The starting design was a nanobody modelled against a lipid/polyisoprenoid-binding YceI-like domain-containing protein from Halomonadaceae, with all three CDRs resting on a largely helical patch. Every structure and every effect on binding described here came from computation, and none was measured.

Target sequence: MYEMKRMGRRAAGVVALGLAALPWAAQADWQLDPARSHVEATITEITSSGESVAHRHALKRMDGHIAEDGTLRLPVRLNQTDVLEQLGDLPPWMESLSDTELTTVVTQLDPSVLENLPVGESRTETLMLSVKDGDASQQEPLKVRFTRESEGEIRVRNAEAVALDGQVIMQNQTARTVLGLLGYQQIDDEVPVELDAVLVDR

Starting nanobody: QVQLVESGGGLVQAGGSLRLSCAASGIIVILGLMAWYRQDPGKQRALVARITLDGKLDYDDSVKGRFTISRDNAKNTVHLQMNSLKPEDTAVYYCNAGDVLRMEEYWGQGTQVTVSS

Co-folded model of the target and the binder:
């Protein structure tokens, strides 16, 4: 009746160990597509004569992946902006300027939000952005709309009009130096932004 | 005019330490681009360490872990702490600073560092 050959059954444990050694080949790895991920900002310069002049600036090639715990880390560097194009050729001693980190944005997104979004559907989420300002960080809410365009592609756009505070920008020494290189001594309080990014499953 | 004055060079035995200082005078821009270079006889100046605009520290591979660049913005000075010195570290060391907004670069006169066996 009872036919438990425990030593023979321990050979099945060898099979289980082999299965436990198999890699997880099908895990989703959502990441930004740098070729299709950008932010556009409109910075209004206040000239020395008091005139307002709007300038469009782009942050392109946003790159980052969503970790298994939902963390997304987005370093923002000067070479991702159009600022260097407007400055022209830089002397050799300024070549490190291109790698200048303007800020790092950290946010959290539950990966199941992306996995559970059916193709052709959209979902609005509020992301809490941790934005580095010198040695400190500030939390900013951003309402975004995710649209699943295909099984492996999700478009991300701001869900409502959003603007940055130009006075807060000018309090950051690195940002003030970069804007000063463009000749902007004062900027308007309102800096409208448009987010348009694509997440891809790798 | 902006002047950079190095000090702290000299003769030291291998394994020893030196601290180079660079005092800036005149009109000074944001001290985001400060560097130390070295020059070997018959060669071009080579980067040793720099502070980038966003405050990151960048070192030549040969000095990582041994040298530390730092600055004191209140005194308009930059320092190079040189530990575990080797005979190969013997060179003239130059302070370099950049005024990013005016796109102007400045050099000190150099200070000799000699590391004996």
């Amino acid at each position: 009746m009872y036919e438990m050959k425990r030593m023979g059954r321990r050979a099945a444990g060898v099979v289980a160990l082999g299965l436990a050694a198999l890699p997880w080949a099908a895990q989703a790895d959502w990441q930004l597509d740098p070729a299709r991920s950008h932010v556009e900002a409109t910075i209004t310069e206040i000239t020395s004569s008091g005139e307002s002049v709007a300038h469009r600036h782009a942050l392109k090639r946003m790159d980052g992946h969503i970790a298994e715990d939902g963390t997304l880390r987005l370093p923002v560097r000067l070479n991702q902006t159009d600022v260097l194009e407007q400055l022209g050729d830089l002397p050799p001693w300024m070549e490190s300027l291109s790698d200048t980190e303007l800020t790092t944005v950290v946010t959290q997104l539950d990966p199941s939000v992306l996995e559970n979004l059916p193709v052709g559907e959209s979902r609005t989420e509020t992301l809490m952005l941790s934005v580095k300002d010198g040695d400190a960080s500030q939390q900013e809410p951003l309402k975004v709309r995710f649209t699943r365009e295909s099984e492996g592609e999700i478009r991300v756009r701001n869900a409502e009009a959003v603007a940055l505070d130009g006075q807060v920008i000018m309090q950051n020494q690195t940002a003030r130096t970069v804007l000063g290189l463009l000749g902007y001594q004062q900027i308007d309080d309102e800096v409208p932004v448009e987010l348009d990014a694509v997440l891809v499953d790798r | 005019q902006v002047q950079l004055v190095e000090s702290g060079g000299g003769l030291v035995q291998a394994g020893g330490s030196l601290r180079l200082s660079c005092a800036a005078s005149g009109i000074i821009v944001i001290l985001g681009l400060m560097a130390w270079y070295r020059q070997d006889p018959g060669k071009q100046r080579a980067l040793v360490a720099r502070i980038t605009l966003d405050g990151k520290l960048d070192y030549d591979d040969s000095v990582k872990g041994r040298f530390t660049i730092s600055r004191d913005n209140a005194k308009n000075t930059v320092h190079l702490q040189m530990n575990s010195l080797k005979p190969e570290d013997t060179a003239v060391y130059y302070c370099n600073a950049g005024d990013v907004l005016r796109m102007e670069e400045y050099w000190g006169q150099g200070t000799q560092v000699t590391v004996s066996s």

Residues are numbered sequentially along each chain, without an antibody numbering scheme. In CDR1, I30 lay against target Q173 and L33 against target W93. In CDR2, R50 touched target S96, and L53 sat among target L97, T100, T174 and T177. Binder D54 contacted target T100 and E101 and hydrogen-bonded to the E101 backbone, while binder K56 formed a salt bridge with target E101 and lay near the like charge of target R77. In CDR3, V100 met target T177 and L181, L101 met target T177, G180 and L181, M103 rested on target M94, and E105 on target W93. Each variant was compared with the baseline, the best design up to that point.

D54I, in CDR2, was predicted to be very harmful. The aspartate had rested on target T100 and E101 and hydrogen-bonded to the E101 backbone, whereas the isoleucine variant could not be placed on the target with confidence. A hydrocarbon side chain cannot accept a hydrogen bond, so it may have left a polar part of this target loop without a partner. The starting design remained the baseline.

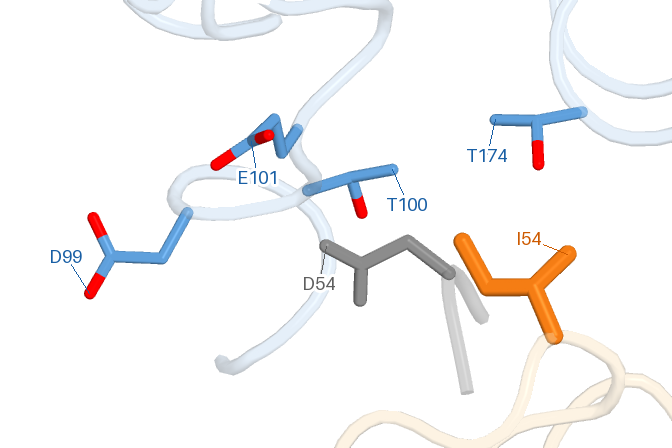
D54I laid onto the earlier pose near target D99, T100, E101 and T174, with the old side chain gray, the new one orange and target residues blue. In every panel, a dashed line is a polar contact in that particular model; the text goes by what most predictions agree on, which may be fewer bonds.

M103R, in CDR3, was predicted to improve binding. The methionine had contacted only target M94, and the arginine kept that contact while adding a hydrogen bond to the backbone of target L87. Arginine has an aliphatic stem that can lie along a nonpolar neighbour and a tip that can donate to carbonyls farther away, which probably suited this spot. M103R entered the baseline.

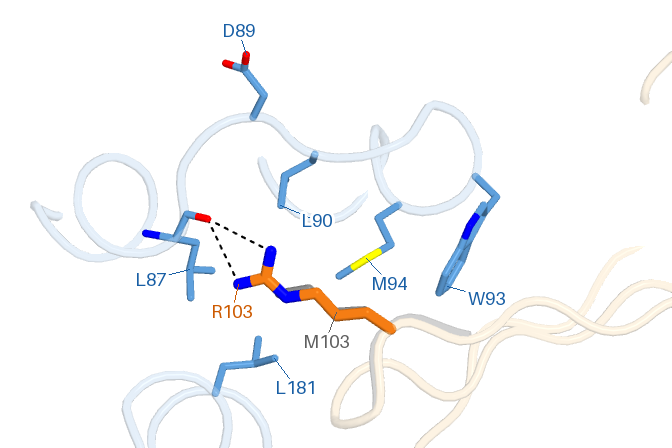
M103R with target L87, D89, L90, W93, M94 and L181.

For D54S, the predicted effect was strongly negative. In place of the aspartate's contacts with target T100 and E101, the serine gave no reliable binding geometry. Serine is polar, but it is shorter and uncharged. Taken with the isoleucine result, this suggested that the site depended on the reach and hydrogen bonding of the carboxylate, so D54 stayed.

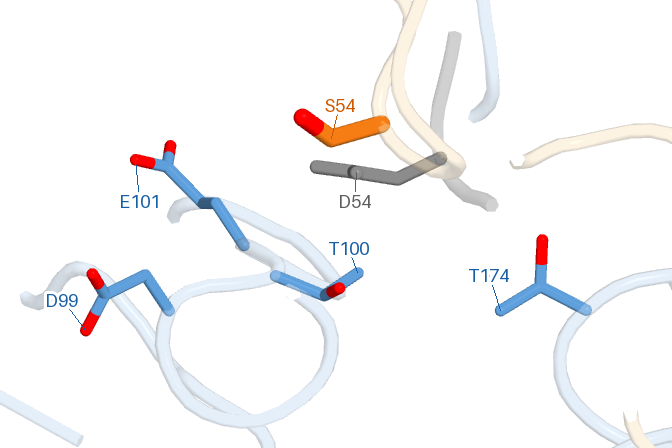
D54S with target D99, T100, E101 and T174.

R50Y, in CDR2, was predicted to impair binding severely. In the baseline the arginine only grazed target S96, yet with tyrosine the position of the nanobody became uncertain. So light a contact did not explain the loss, although R50 may have supported nearby binder loops in a way that a rigid ring could not. The mutation was dropped.

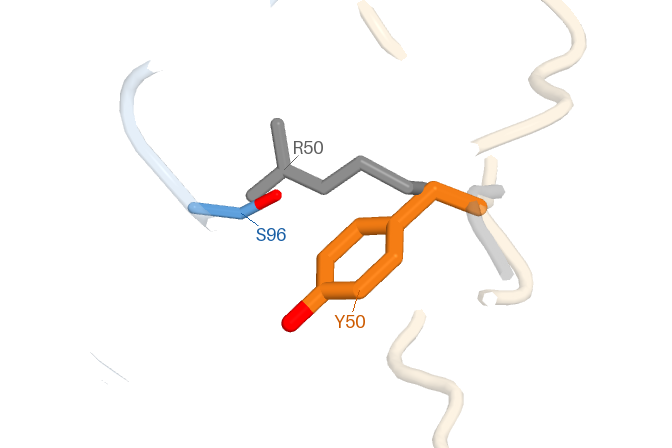
R50Y laid onto the earlier pose beside target S96.

The CDR1 pair I30T and L31E was predicted to be helpful. Binder position 30 hydrogen-bonded to target Q173 through its own backbone both before and after the change. L31 had leaned on Q173, while E31 hardly reached it. Elsewhere, binder V100 lost a contact with target L97, and binder R103 lost its bond to the target L87 backbone.

These contacts did not account for the gain. Polar side chains may have been better suited to a partly exposed edge beside a glutamine, but neither mutation could be credited alone. Both were carried into the baseline.

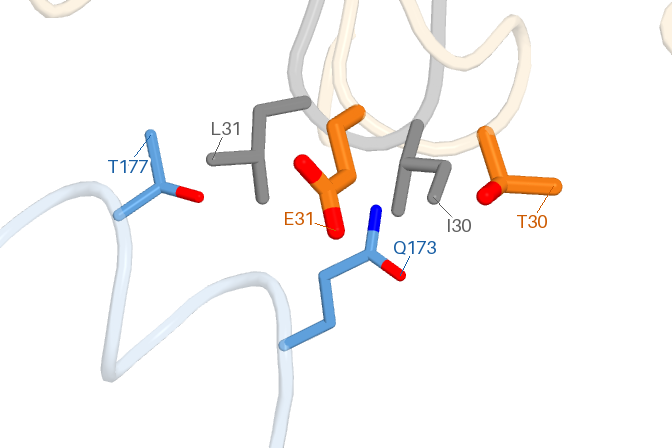
I30T and L31E with target Q173 and T177.

L53M, in CDR2, was predicted to be harmful. The leucine had nestled among target L97, T100, T174 and T177, and the methionine retained only T177. A new hydrogen bond from binder T30 to target Q173 did not compensate. The branched end of leucine probably filled the space between the target helices better than a slender, flexible chain did, and L53 was kept.

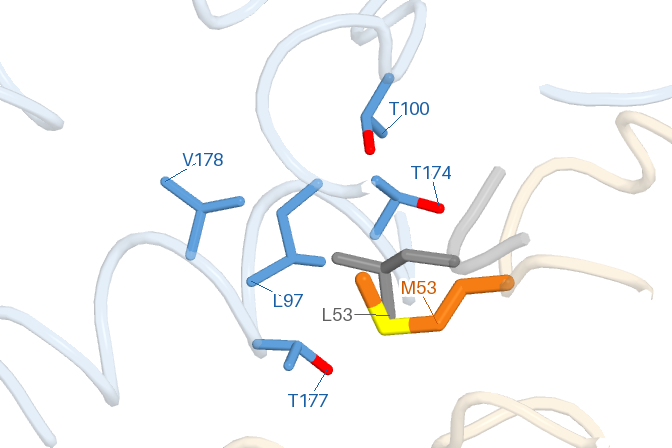
L53M with target L97, T100, T174, T177 and V178.

Together, L53I in CDR2 and L101F in CDR3 were predicted to impair binding. The isoleucine held on to target L97 and T177 but lost target T100 and T174. The phenylalanine met the same target residues as the leucine it replaced, T177, G180 and L181. Nearby, binder V100 traded target T177 for M94, and binder R103 formed hydrogen bonds to the backbones of target L87 and D89.

Moving the branch closer to the backbone at binder position 53 may have spoiled the fit, although this variant could not separate that from the effect of the phenylalanine. Neither mutation was kept.

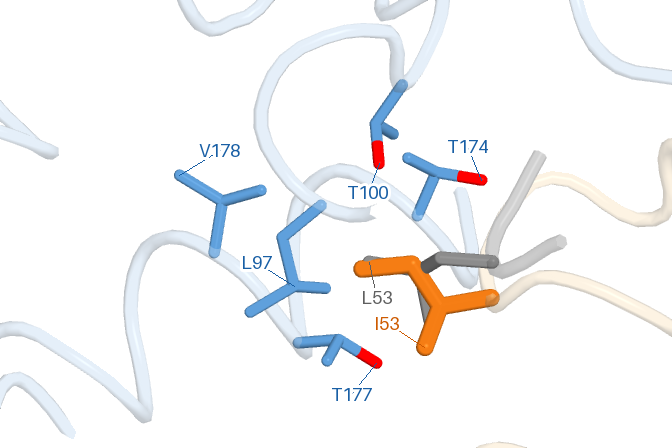
L53I with target L97, T100, T174, T177 and V178.

The predicted effect of G98K with D99F, both in binder CDR3, was strongly negative. Each original residue had only brushed target W93, and the double mutant had no dependable placement. The added bulk could have crowded the tryptophan or reshaped the loop, but either mutation might have been responsible. The baseline was unchanged.

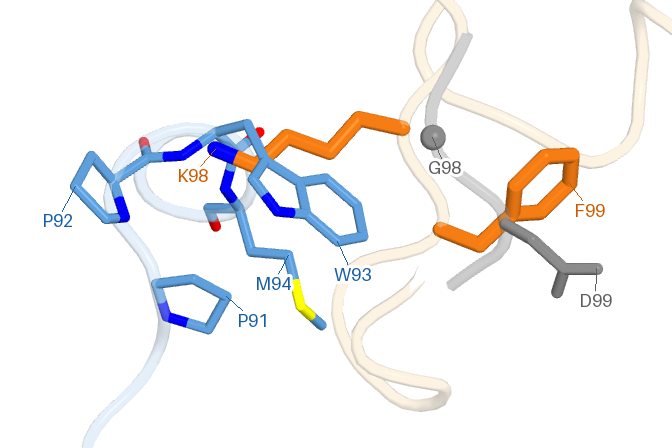
G98K and D99F laid onto the earlier pose near target P91, P92, W93 and M94.

G98R alone was also predicted to be very harmful. The glycine's faint contact with target W93 gave way to an uncertain complex, showing that a large side chain here was enough to upset the model. Glycine takes up little room and allows backbone angles that other residues disfavor, and either property might have mattered. G98 was retained.

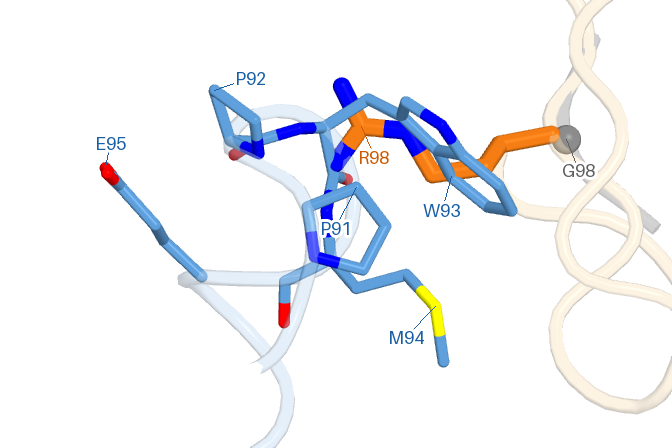
G98R laid onto the earlier pose near target P91, P92, W93, M94 and E95.

V100Y, in CDR3, was predicted to improve binding. The valine had touched target T177 and L181. The tyrosine gave up L181, kept T177 and reached target W93, M94 and L97, so its ring spanned both helical segments. Covering this aromatic and aliphatic surface was the likely source of the gain.

Around it, binder E31 settled against target Q173 and binder R103 regained its bond to the target L87 backbone, while binder L53 lost target T100 and binder L101 lost target T177. V100Y joined the baseline.

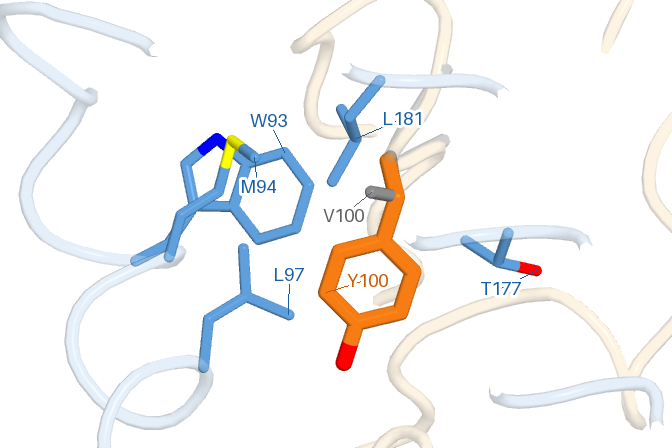
V100Y with target W93, M94, L97, T177 and L181.

E31G with L33M, in CDR1, was predicted to be harmless, with no clear benefit. The glycine largely gave up the glutamate's contact with target Q173, and the methionine lay on target W93 as the leucine had. This suggested that the E31 side chain was dispensable and that either nonpolar residue could cover the tryptophan, though opposing effects might have cancelled. The baseline kept E31 and L33.

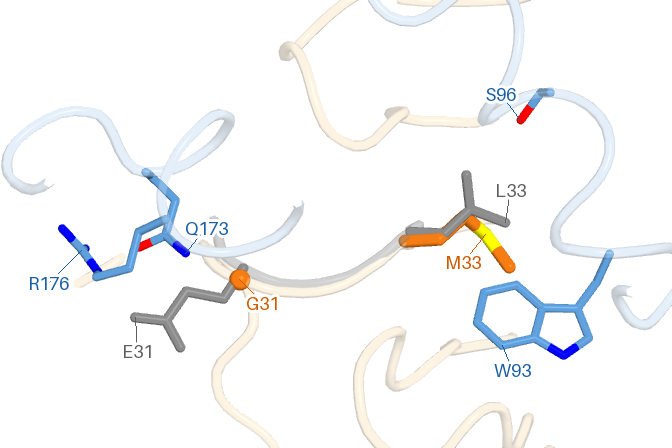
L33M and E31G with target W93, S96, Q173 and R176.

L101F, now tested by itself, was predicted to be harmful. The binder leucine had covered target G180 and L181, and the phenylalanine added target T177. Binder R103 also gained a hydrogen bond to the target D89 backbone and a contact with target P91. However, binder Y100 lost target T177 and binder E31 lost target Q173. The larger ring may have competed with Y100 for the same part of the helix, outweighing its new contacts, and it was not adopted.

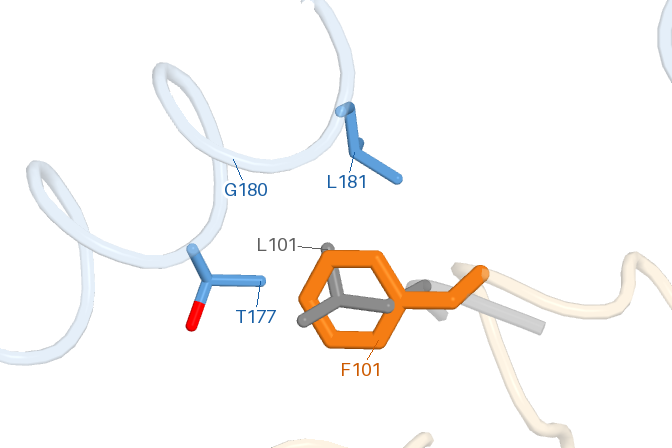
L101F with target T177, G180 and L181.

The predicted effect of L101T was negative as well. The threonine scarcely reached target G180 and L181, and the return of the contact between binder L53 and target T100 did not make up for it. A glycine leaves a shallow space on a helix surface, which threonine was probably too short and polar to cover. With both a larger and a smaller residue faring worse, leucine appeared well sized, and it stayed.

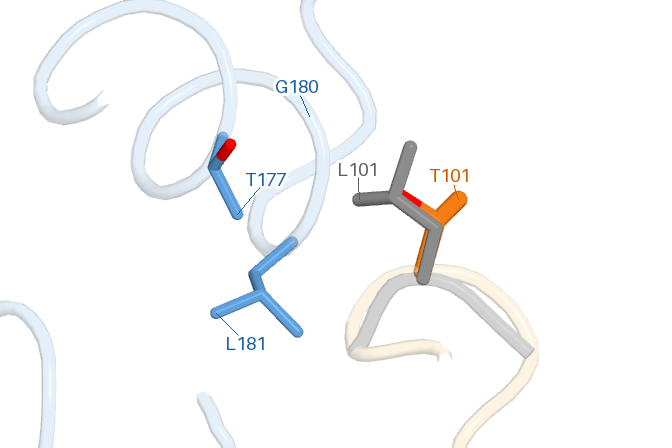
L101T with target T177, G180 and L181.

G98Y combined with E104V, in CDR3, was predicted to impair binding greatly. Both original residues had been at the fringe of target W93, and the variant yielded no trustworthy arrangement of the two proteins. This fitted the earlier signs that binder position 98 could not take bulk, but the effect of E104V alone remained unknown. Both were discarded.

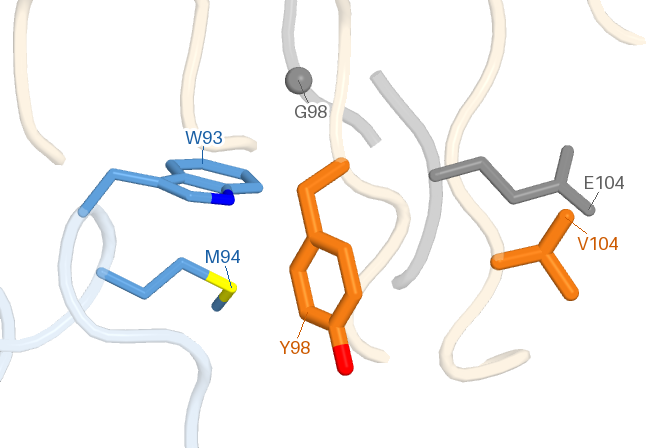
G98Y and E104V with target W93 and M94.

K56H in CDR2 with E105N in CDR3 was predicted to be very harmful. By this stage the lysine made only marginal contact with target D99, while the glutamate rested on target W93. After the change, the nanobody could not be confidently positioned. Weaker attraction to the acidic target loop and poorer coverage of the tryptophan were both possible causes that this variant could not tell apart. K56 and E105 remained.

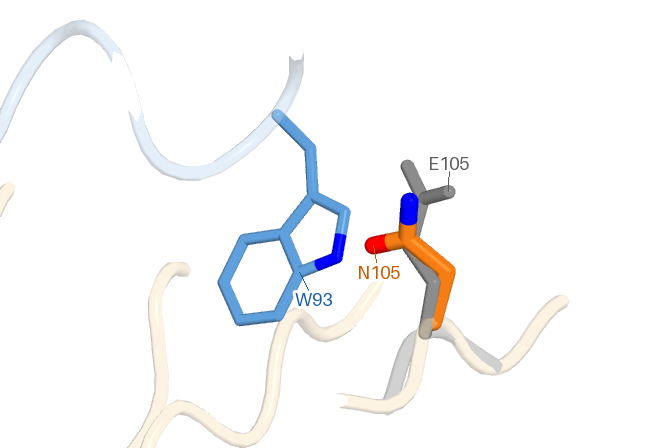
E105N laid onto the earlier pose beside target W93.

For R103Y, in CDR3, the predicted effect was neutral. The arginine had bonded to the target L87 backbone and touched target M94. The tyrosine lost the bond but lay against target L90, P91, M94 and L181, so wider nonpolar contact apparently offset the lost polar one. Both residues reached beyond M94, which the original methionine had not done. With no clear gain, the baseline kept R103.

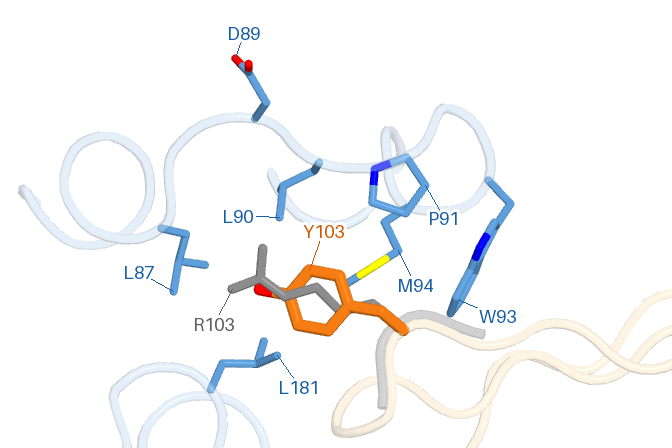
R103Y with target L87, D89, L90, P91, W93, M94 and L181.

R50Y paired with L53T, in CDR2, was predicted to impair binding severely. R50 had skimmed target S96, while L53 had contacted target L97, T174 and T177 and hydrogen-bonded to T174 through its own backbone. No credible placement emerged for the variant. Threonine would offer less nonpolar surface, but R50Y had already been very harmful alone on an earlier baseline, so the loss could not be assigned to L53T. Neither was carried forward.

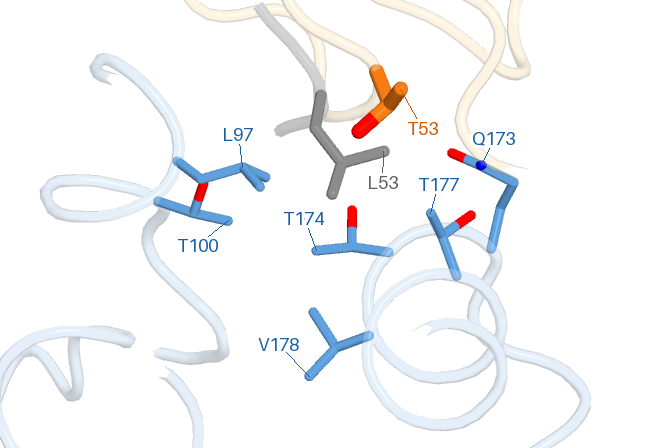
L53T laid onto the earlier pose among target L97, T100, Q173, T174, T177 and V178.

The best design overall carried I30T, L31E, V100Y and M103R. Its interface was modelled with confidence, and it was predicted to bind far better than the starting nanobody.

Final sequence: QVQLVESGGGLVQAGGSLRLSCAASGIIVTEGLMAWYRQDPGKQRALVARITLDGKLDYDDSVKGRFTISRDNAKNTVHLQMNSLKPEDTAVYYCNAGDYLRREEYWGQGTQVTVSS

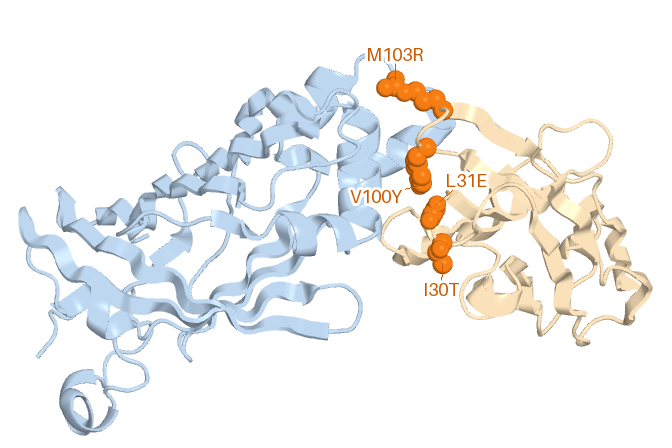
The final complex, with the target pale blue, the binder pale orange and the side chains that differ from the start as orange spheres.

For this target, the predictions favored well-fitted nonpolar side chains across the two helical segments. These were an aromatic ring at binder position 100 over target W93, M94, L97 and T177, a leucine at binder 53 among target L97, T174 and T177, and a leucine at binder 101 over target G180 and L181. Binder L33 and E105 also lay on target W93, and methionine was tolerated at 33 alongside E31G. Toward the edges, the predictions favored aspartate at binder 54 for the target E101 backbone, and a long side chain at binder 103, either arginine for the target L87 backbone or tyrosine for the nonpolar surface around target L90 and P91. Near target Q173, the polar pair T30 and E31 fared better than the original hydrophobic pair.

The predictions argued against replacing binder D54, changing the size or shape of the leucines at 53 and 101, and changing K56 and E105 together. They also disfavored bulk at binder G98 and tyrosine at binder R50, even though those residues made little contact with the target.